# Editing a minibinder against a plant gamma-glutamylcyclotransferase

The target is a putative gamma-glutamylcyclotransferase from seed plants. Its binding site spans helices and loops, mixing acidic side chains with hydrophobic patches.

Target sequence: MAIGATSLQFHNVFVYGTLMADEVVNVLLNRVPPCSPAVLQGYRRHSIRGRVYPAIVPAENNSVNGKVIRDLTDYEMDLFDEFEDVEYVRTLEEVIVLGNETQQNGSDQLKAHTYVWADANDENLYGEWNFKEWKDVHMNDFLKMCESFIADFKELRVTRRVPIYETFFEHKP

Starting 73-residue minibinder: MSERERRLRDMERLAERYAEKFAESLTEETITVDELEEEFIFQLRRKLVGYMGYTEEDFEELLRRLKRKGLID

Modelled complex:
């Protein structure tokens, strides 16, 4: 019997930046998983000096509008981890899902991974990041980078799958 | 601080994080110190220049700084 839970668990990710663009998600995953508008409380979204993409950091009495992407496999989570790399730390948070017609207040909380900027005191963080501006000005070049990333990710995953497994899991960064 | 110096400082911080991650990911293979350093520099360049858009000129200066800090030879 093929186990219906191949990958055994599906994951949710809250995204607030370039991954809100279906074009980016499709280049990375070769599909666009189910998603819904969502809110992450307790964080603020910033621009990063020298980057075209944003960051979030903890901030009392602030919230971030974004979307939750559901039904991600372990492979797809590994891909997002490598895509966000060392600039972000993956954190499990609770998000408020919006637009559920079966919920009177439109609120449906669920746990989702999100990528928080690794240095909350980074002086390069400033202002408020604008998705529409990024999409109008930067997305096409960003998609080219995503294509290069995917080619490299597939190569890297093949070369490192088995021999370093135990070391990697015992010493998480 | 100049904009270039800010970029170089940022690149240095990233390189240090990548060095730590890189060391953990390659413990399985038997390769020489020179081959290990070449692979680190190749991966670092691919990430900083290829994905993040730093220039080759700034990357070469980064390498000079890493040599001065003793992170590479």

All structures and binding outcomes here are computed rather than measured.

At the start, binder K21 and K47 form salt bridges with target E82 and D85, while binder Y51 rests against target M145, F149 and D152. Each variant is built on the best design so far, the incumbent, and compared with it. Residues belong to the binder unless labelled as the target's.

## 1. G70R

How does G70R affect binding?

Prediction: Negligibly, most likely.

Neither glycine nor arginine keeps a steady contact with the target from this loop. The pose shifts, moving M52 from target R51 to target E87, but the starting design remains the incumbent.

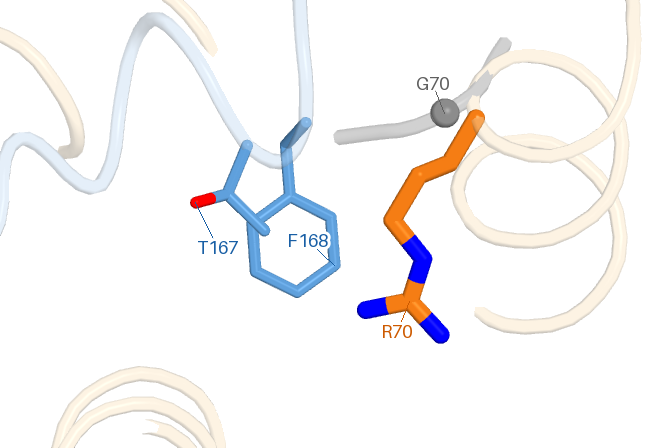
G70R near target T167 and F168, with the old binder overlaid on the new pose (old side chain gray, new orange, target residues blue). These views use one predicted model apiece and draw its polar contacts as dashes; the discussion ignores those that don't recur across predictions.

## 2. G50K

How does G50K compare with the incumbent in affinity?

Prediction: It outperforms the incumbent by a wide margin.

Glycine at this spot in helix 2 has no lasting contact. Lysine reaches a target helix, hydrogen bonding to its S148 and forming a salt bridge with its D152. These bonds plausibly explain the gain, and lysine also suits a helix better than glycine. In the shifted pose, R13 pairs with target D119. G50K is carried forward.

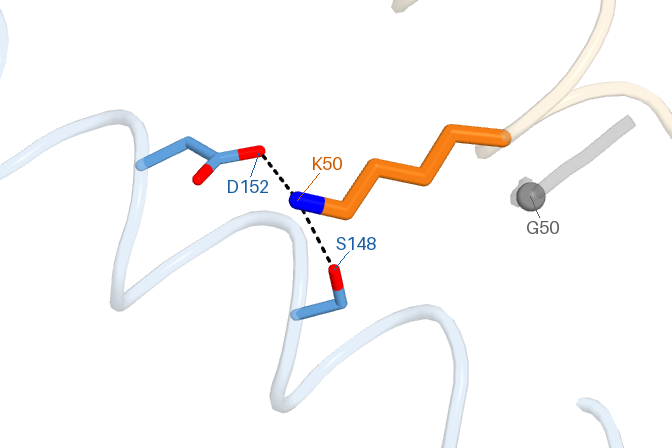
G50K beside target S148 and D152.

## 3. Y18W + Y51W

Is Y18W + Y51W likely to hurt the interaction?

Prediction: Yes, severely.

In helix 1, either ring at position 18 only grazes target D85 and V86. In helix 2, W51 still lies against target M145 and F149, but loses tyrosine's packing and hydrogen bond with target D152. The missing hydroxyl is a reasonable suspect, though the two edits cannot be separated. Both are dropped.

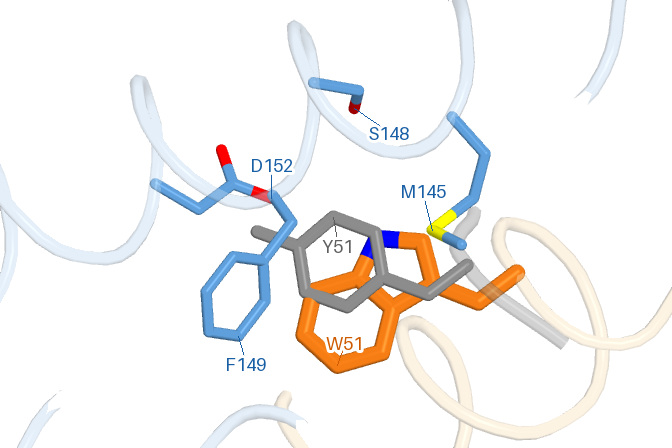
Y51W among target M145, S148, F149 and D152.

## 4. M52I

What is the impact of M52I on binding?

Prediction: Strongly negative, most likely.

Methionine in helix 2 leans on target R51. Isoleucine touches target G50, R51 and V52, adding a backbone hydrogen bond to the first. However, the pose shifts: K50 loses its salt bridge, and Y51 leaves target M145 and F149. Those losses seem to outweigh the local gains, and the incumbent stays.

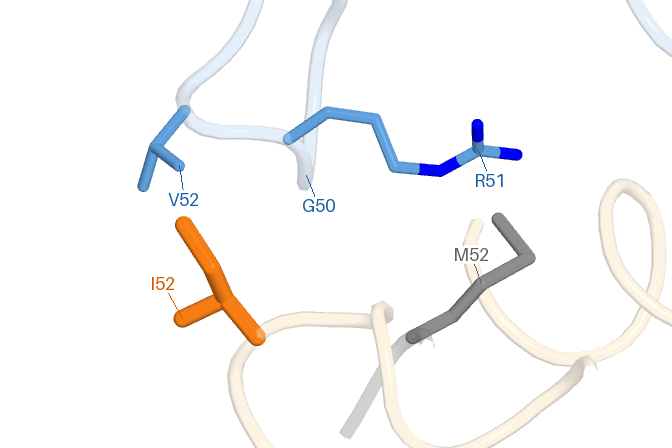
M52I with target G50, R51 and V52, the old binder overlaid on the new pose.

## 5. E38R

How does the affinity of E38R compare with the incumbent's?

Prediction: The two match closely.

Neither side chain at this helix 2 position engages the target steadily, which may be why reversing the charge matters so little. The edit is not kept.

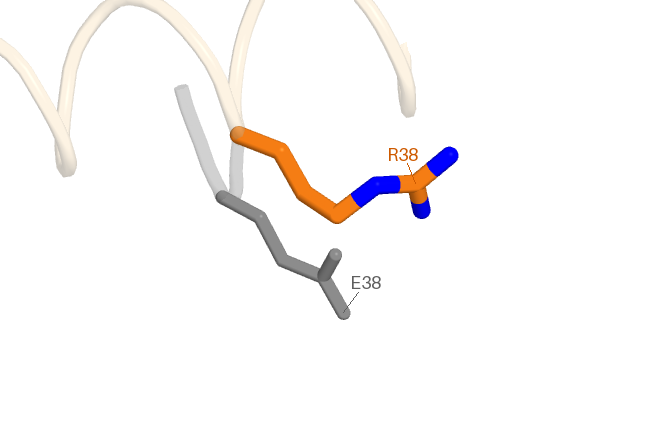
E38R, with no target residue near enough to draw.

## 6. E28S

Is E28S likely to weaken binding?

Prediction: No, it probably stays the same.

This loop residue has no stable partner on the target before or after. The pose shifts and R13 loses its salt bridge to target D119, suggesting that this bridge contributes little. The incumbent stands.

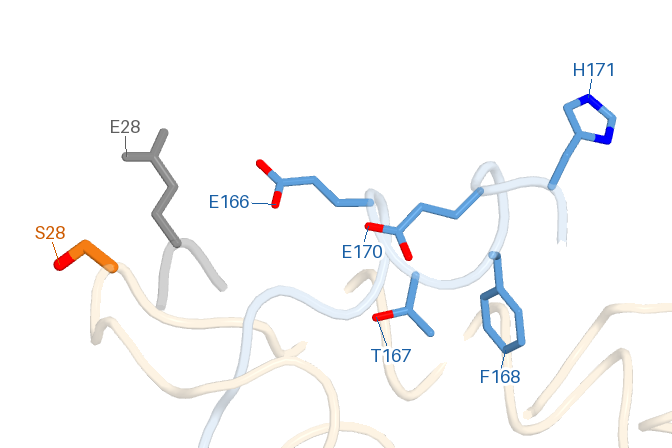
E28S near target E166, T167, F168, E170 and H171.

## 7. R46Q

What effect does R46Q have on binding?

Prediction: A negative one, most likely.

Arginine in helix 2 lies against target D152, whereas glutamine hardly reaches it in the shifted pose. A shorter, neutral side chain probably complements this aspartate less well. R46 stays.

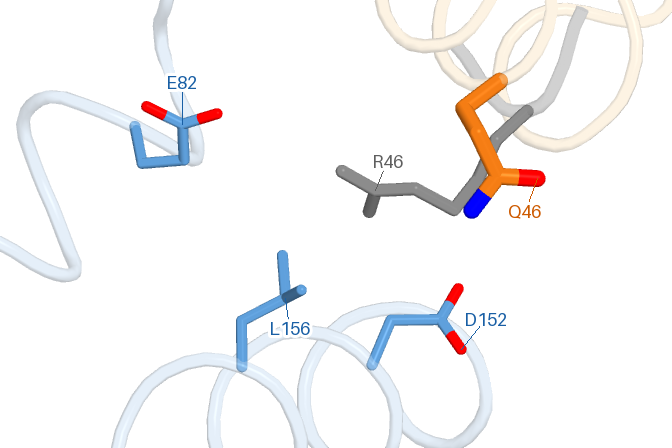
R46Q with target E82, D152 and L156.

## 8. F42K + G70R

How does F42K + G70R fare against the incumbent?

Prediction: It falls short.

Neither position 42 in helix 2 nor loop position 70 holds a target contact before or after, so contacts do not explain the decline. G70R alone is neutral in the starting design, which casts suspicion on F42K, but that edit is not tested alone. Neither is kept.

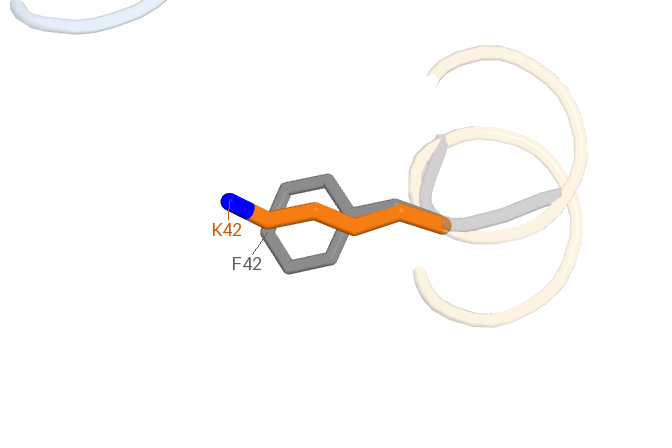
F42K, the old binder overlaid on the new pose, with no target residue close enough to show.

## 9. L26F

Is L26F likely to harm the interaction?

Prediction: No, it probably changes little.

Leucine in this loop makes no persistent contact, while phenylalanine settles against target R160 and I164 as the pose shifts. Extra contact need not mean better predicted affinity, and L26 stays.

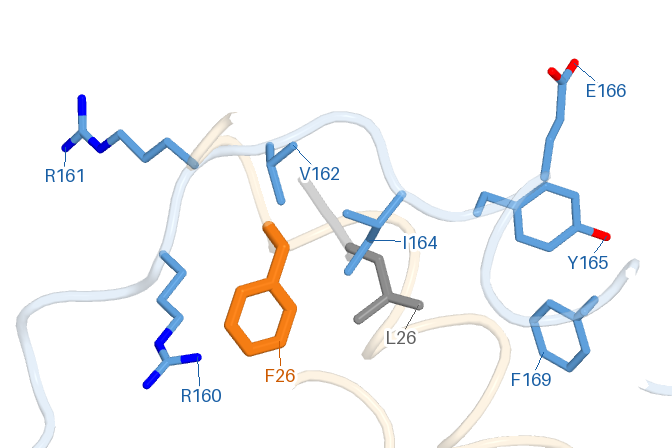
L26F beside target residues including R160, I164 and F169.

## 10. L14Y

How does L14Y influence binding?

Prediction: Positively, most likely.

Leucine in helix 1 touches target E87. Tyrosine spreads across target loop residues D85, V86 and E87 and hydrogen bonds to that aspartate. A ring tipped with a hydroxyl seems well suited to a loop offering both nonpolar surface and acidic groups. The shifted pose also brings R17 against target A118. L14Y joins G50K in the incumbent.

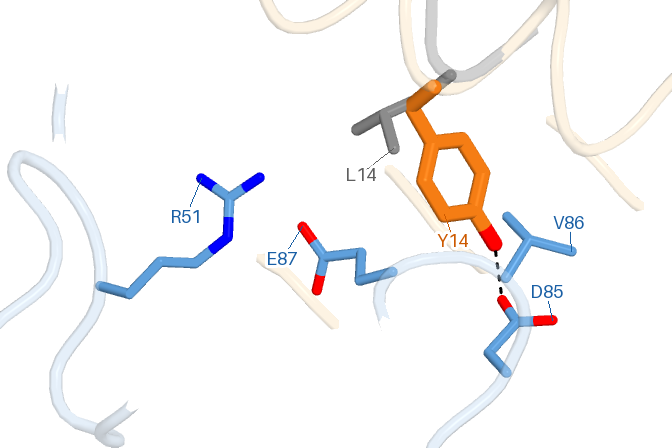
L14Y with target R51, D85, V86 and E87.

## 11. K50H

How does K50H measure up to the incumbent in affinity?

Prediction: It falls below it.

Histidine gives up lysine's salt bridge to target D152 and finds no steady replacement, while Y51 stops packing against the same aspartate. Histidine is shorter and mostly uncharged at neutral pH, so position 50 appears to need reach and positive charge. K50 stays.

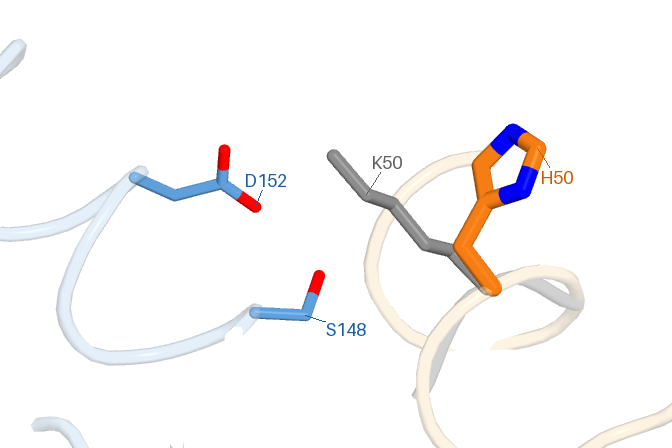
K50H near target S148 and D152.

## 12. R46Y

Is R46Y likely to hurt binding?

Prediction: Yes, it likely does.

Arginine rests against target D152 and L156. Tyrosine keeps the first contact and adds a hydrogen bond there, but loses the second. Since glutamine also does worse, the missing positive charge is a plausible common cause. The incumbent is unchanged.

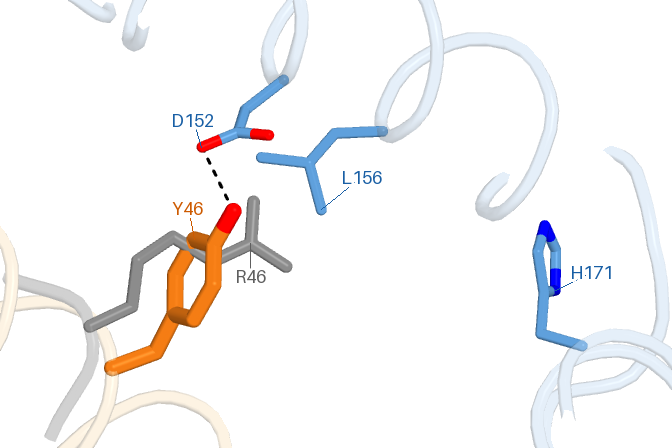
R46Y with target D152, L156 and H171.

## 13. D10Q + K47D

What is the impact of D10Q + K47D on binding?

Prediction: Very negative, most likely.

In the incumbent, D10 in helix 1 hydrogen bonds to target N124, and K47 in helix 2 forms salt bridges with target E82 and D85. The variant cannot be placed reliably, so its contacts are unknown. Repulsion between D47 and those acids is plausible, but either edit could contribute. Both are discarded.

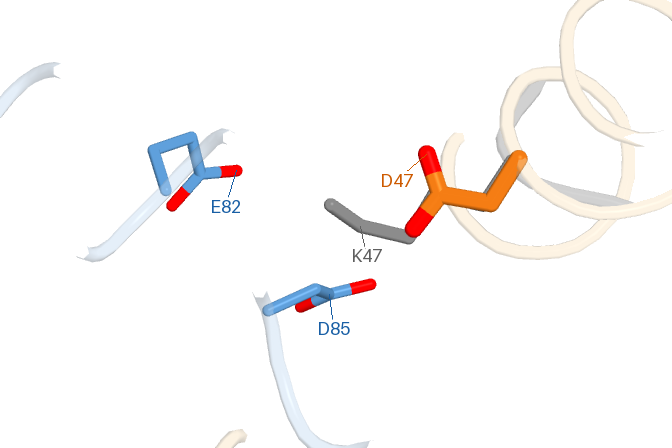
K47D near target E82 and D85, the variant overlaid on the earlier design's pose.

## 14. E37R + M52I

How does E37R + M52I compare with the incumbent?

Prediction: It comes out ahead.

Both edits sit in helix 2. Where E37 has no steady contact, R37 lies against target F168, an aromatic surface that can suit arginine's long chain and flat tip. Position 52 trades target E87 for target R51 as the pose shifts.

M52I alone does much worse in variant 4, before L14Y, so its effect may depend on context, or E37R may compensate for it. Neither edit can take sole credit, and both are carried forward.

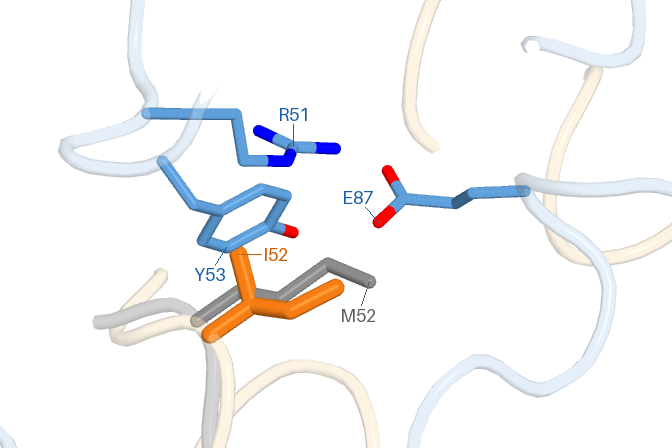
M52I with target R51, Y53 and E87.

## 15. K47D

Is K47D alone likely to hurt the interaction?

Prediction: Yes, greatly.

The salt bridges to target E82 and D85 disappear, aspartate finds no lasting partner, and the binder adopts a different pose. This edit is damaging even without D10Q, probably because it presents a negative charge to an acidic patch. K47 stays.

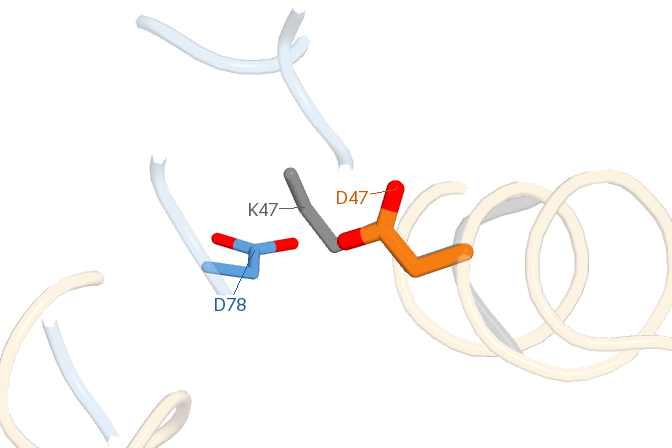
K47D near target D78, the old binder overlaid on the new pose.

## What this target wants from a binder

The best design carries L14Y + E37R + G50K + M52I. It is predicted to bind far better than the start, with a confidently modelled interface.

Final sequence: MSERERRLRDMERYAERYAEKFAESLTEETITVDELREEFIFQLRRKLVKYIGYTEEDFEELLRRLKRKGLID

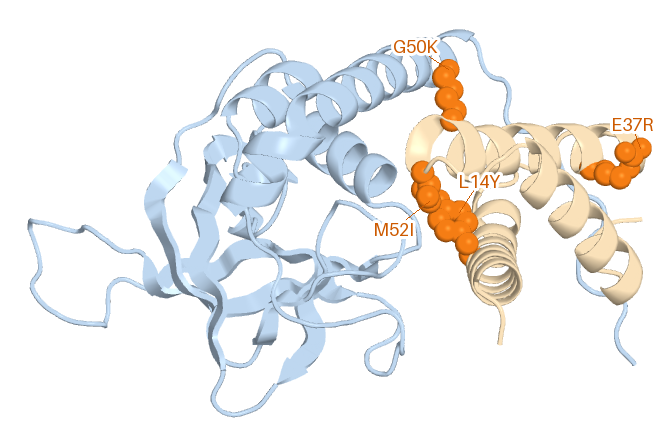
The final complex, with the target pale blue, the binder pale orange and side chains that differ from the start as orange spheres.

The predictions favor long, positive side chains facing the target's acids: K47 at target E82 and D85, and R46 and K50 at target D152. K21 shares the first patch, though no variant tests it.

They also favor tyrosines that combine packing with a hydrogen bond: Y14 on the target's D85 to E87 loop, and Y51 at target M145, F149 and D152. R37 and I52 are supported only as a pair. Hydrophobic F22, L36 and F40 cover the target's F168 and F169 patch in the final model, but their contribution is untested.

The predictions argue against an acid at 47, glycine or histidine at 50, glutamine or tyrosine at 46, and the pairs Y18W + Y51W and F42K + G70R. New contacts appear most useful when the existing salt bridges and aromatic packing survive alongside them.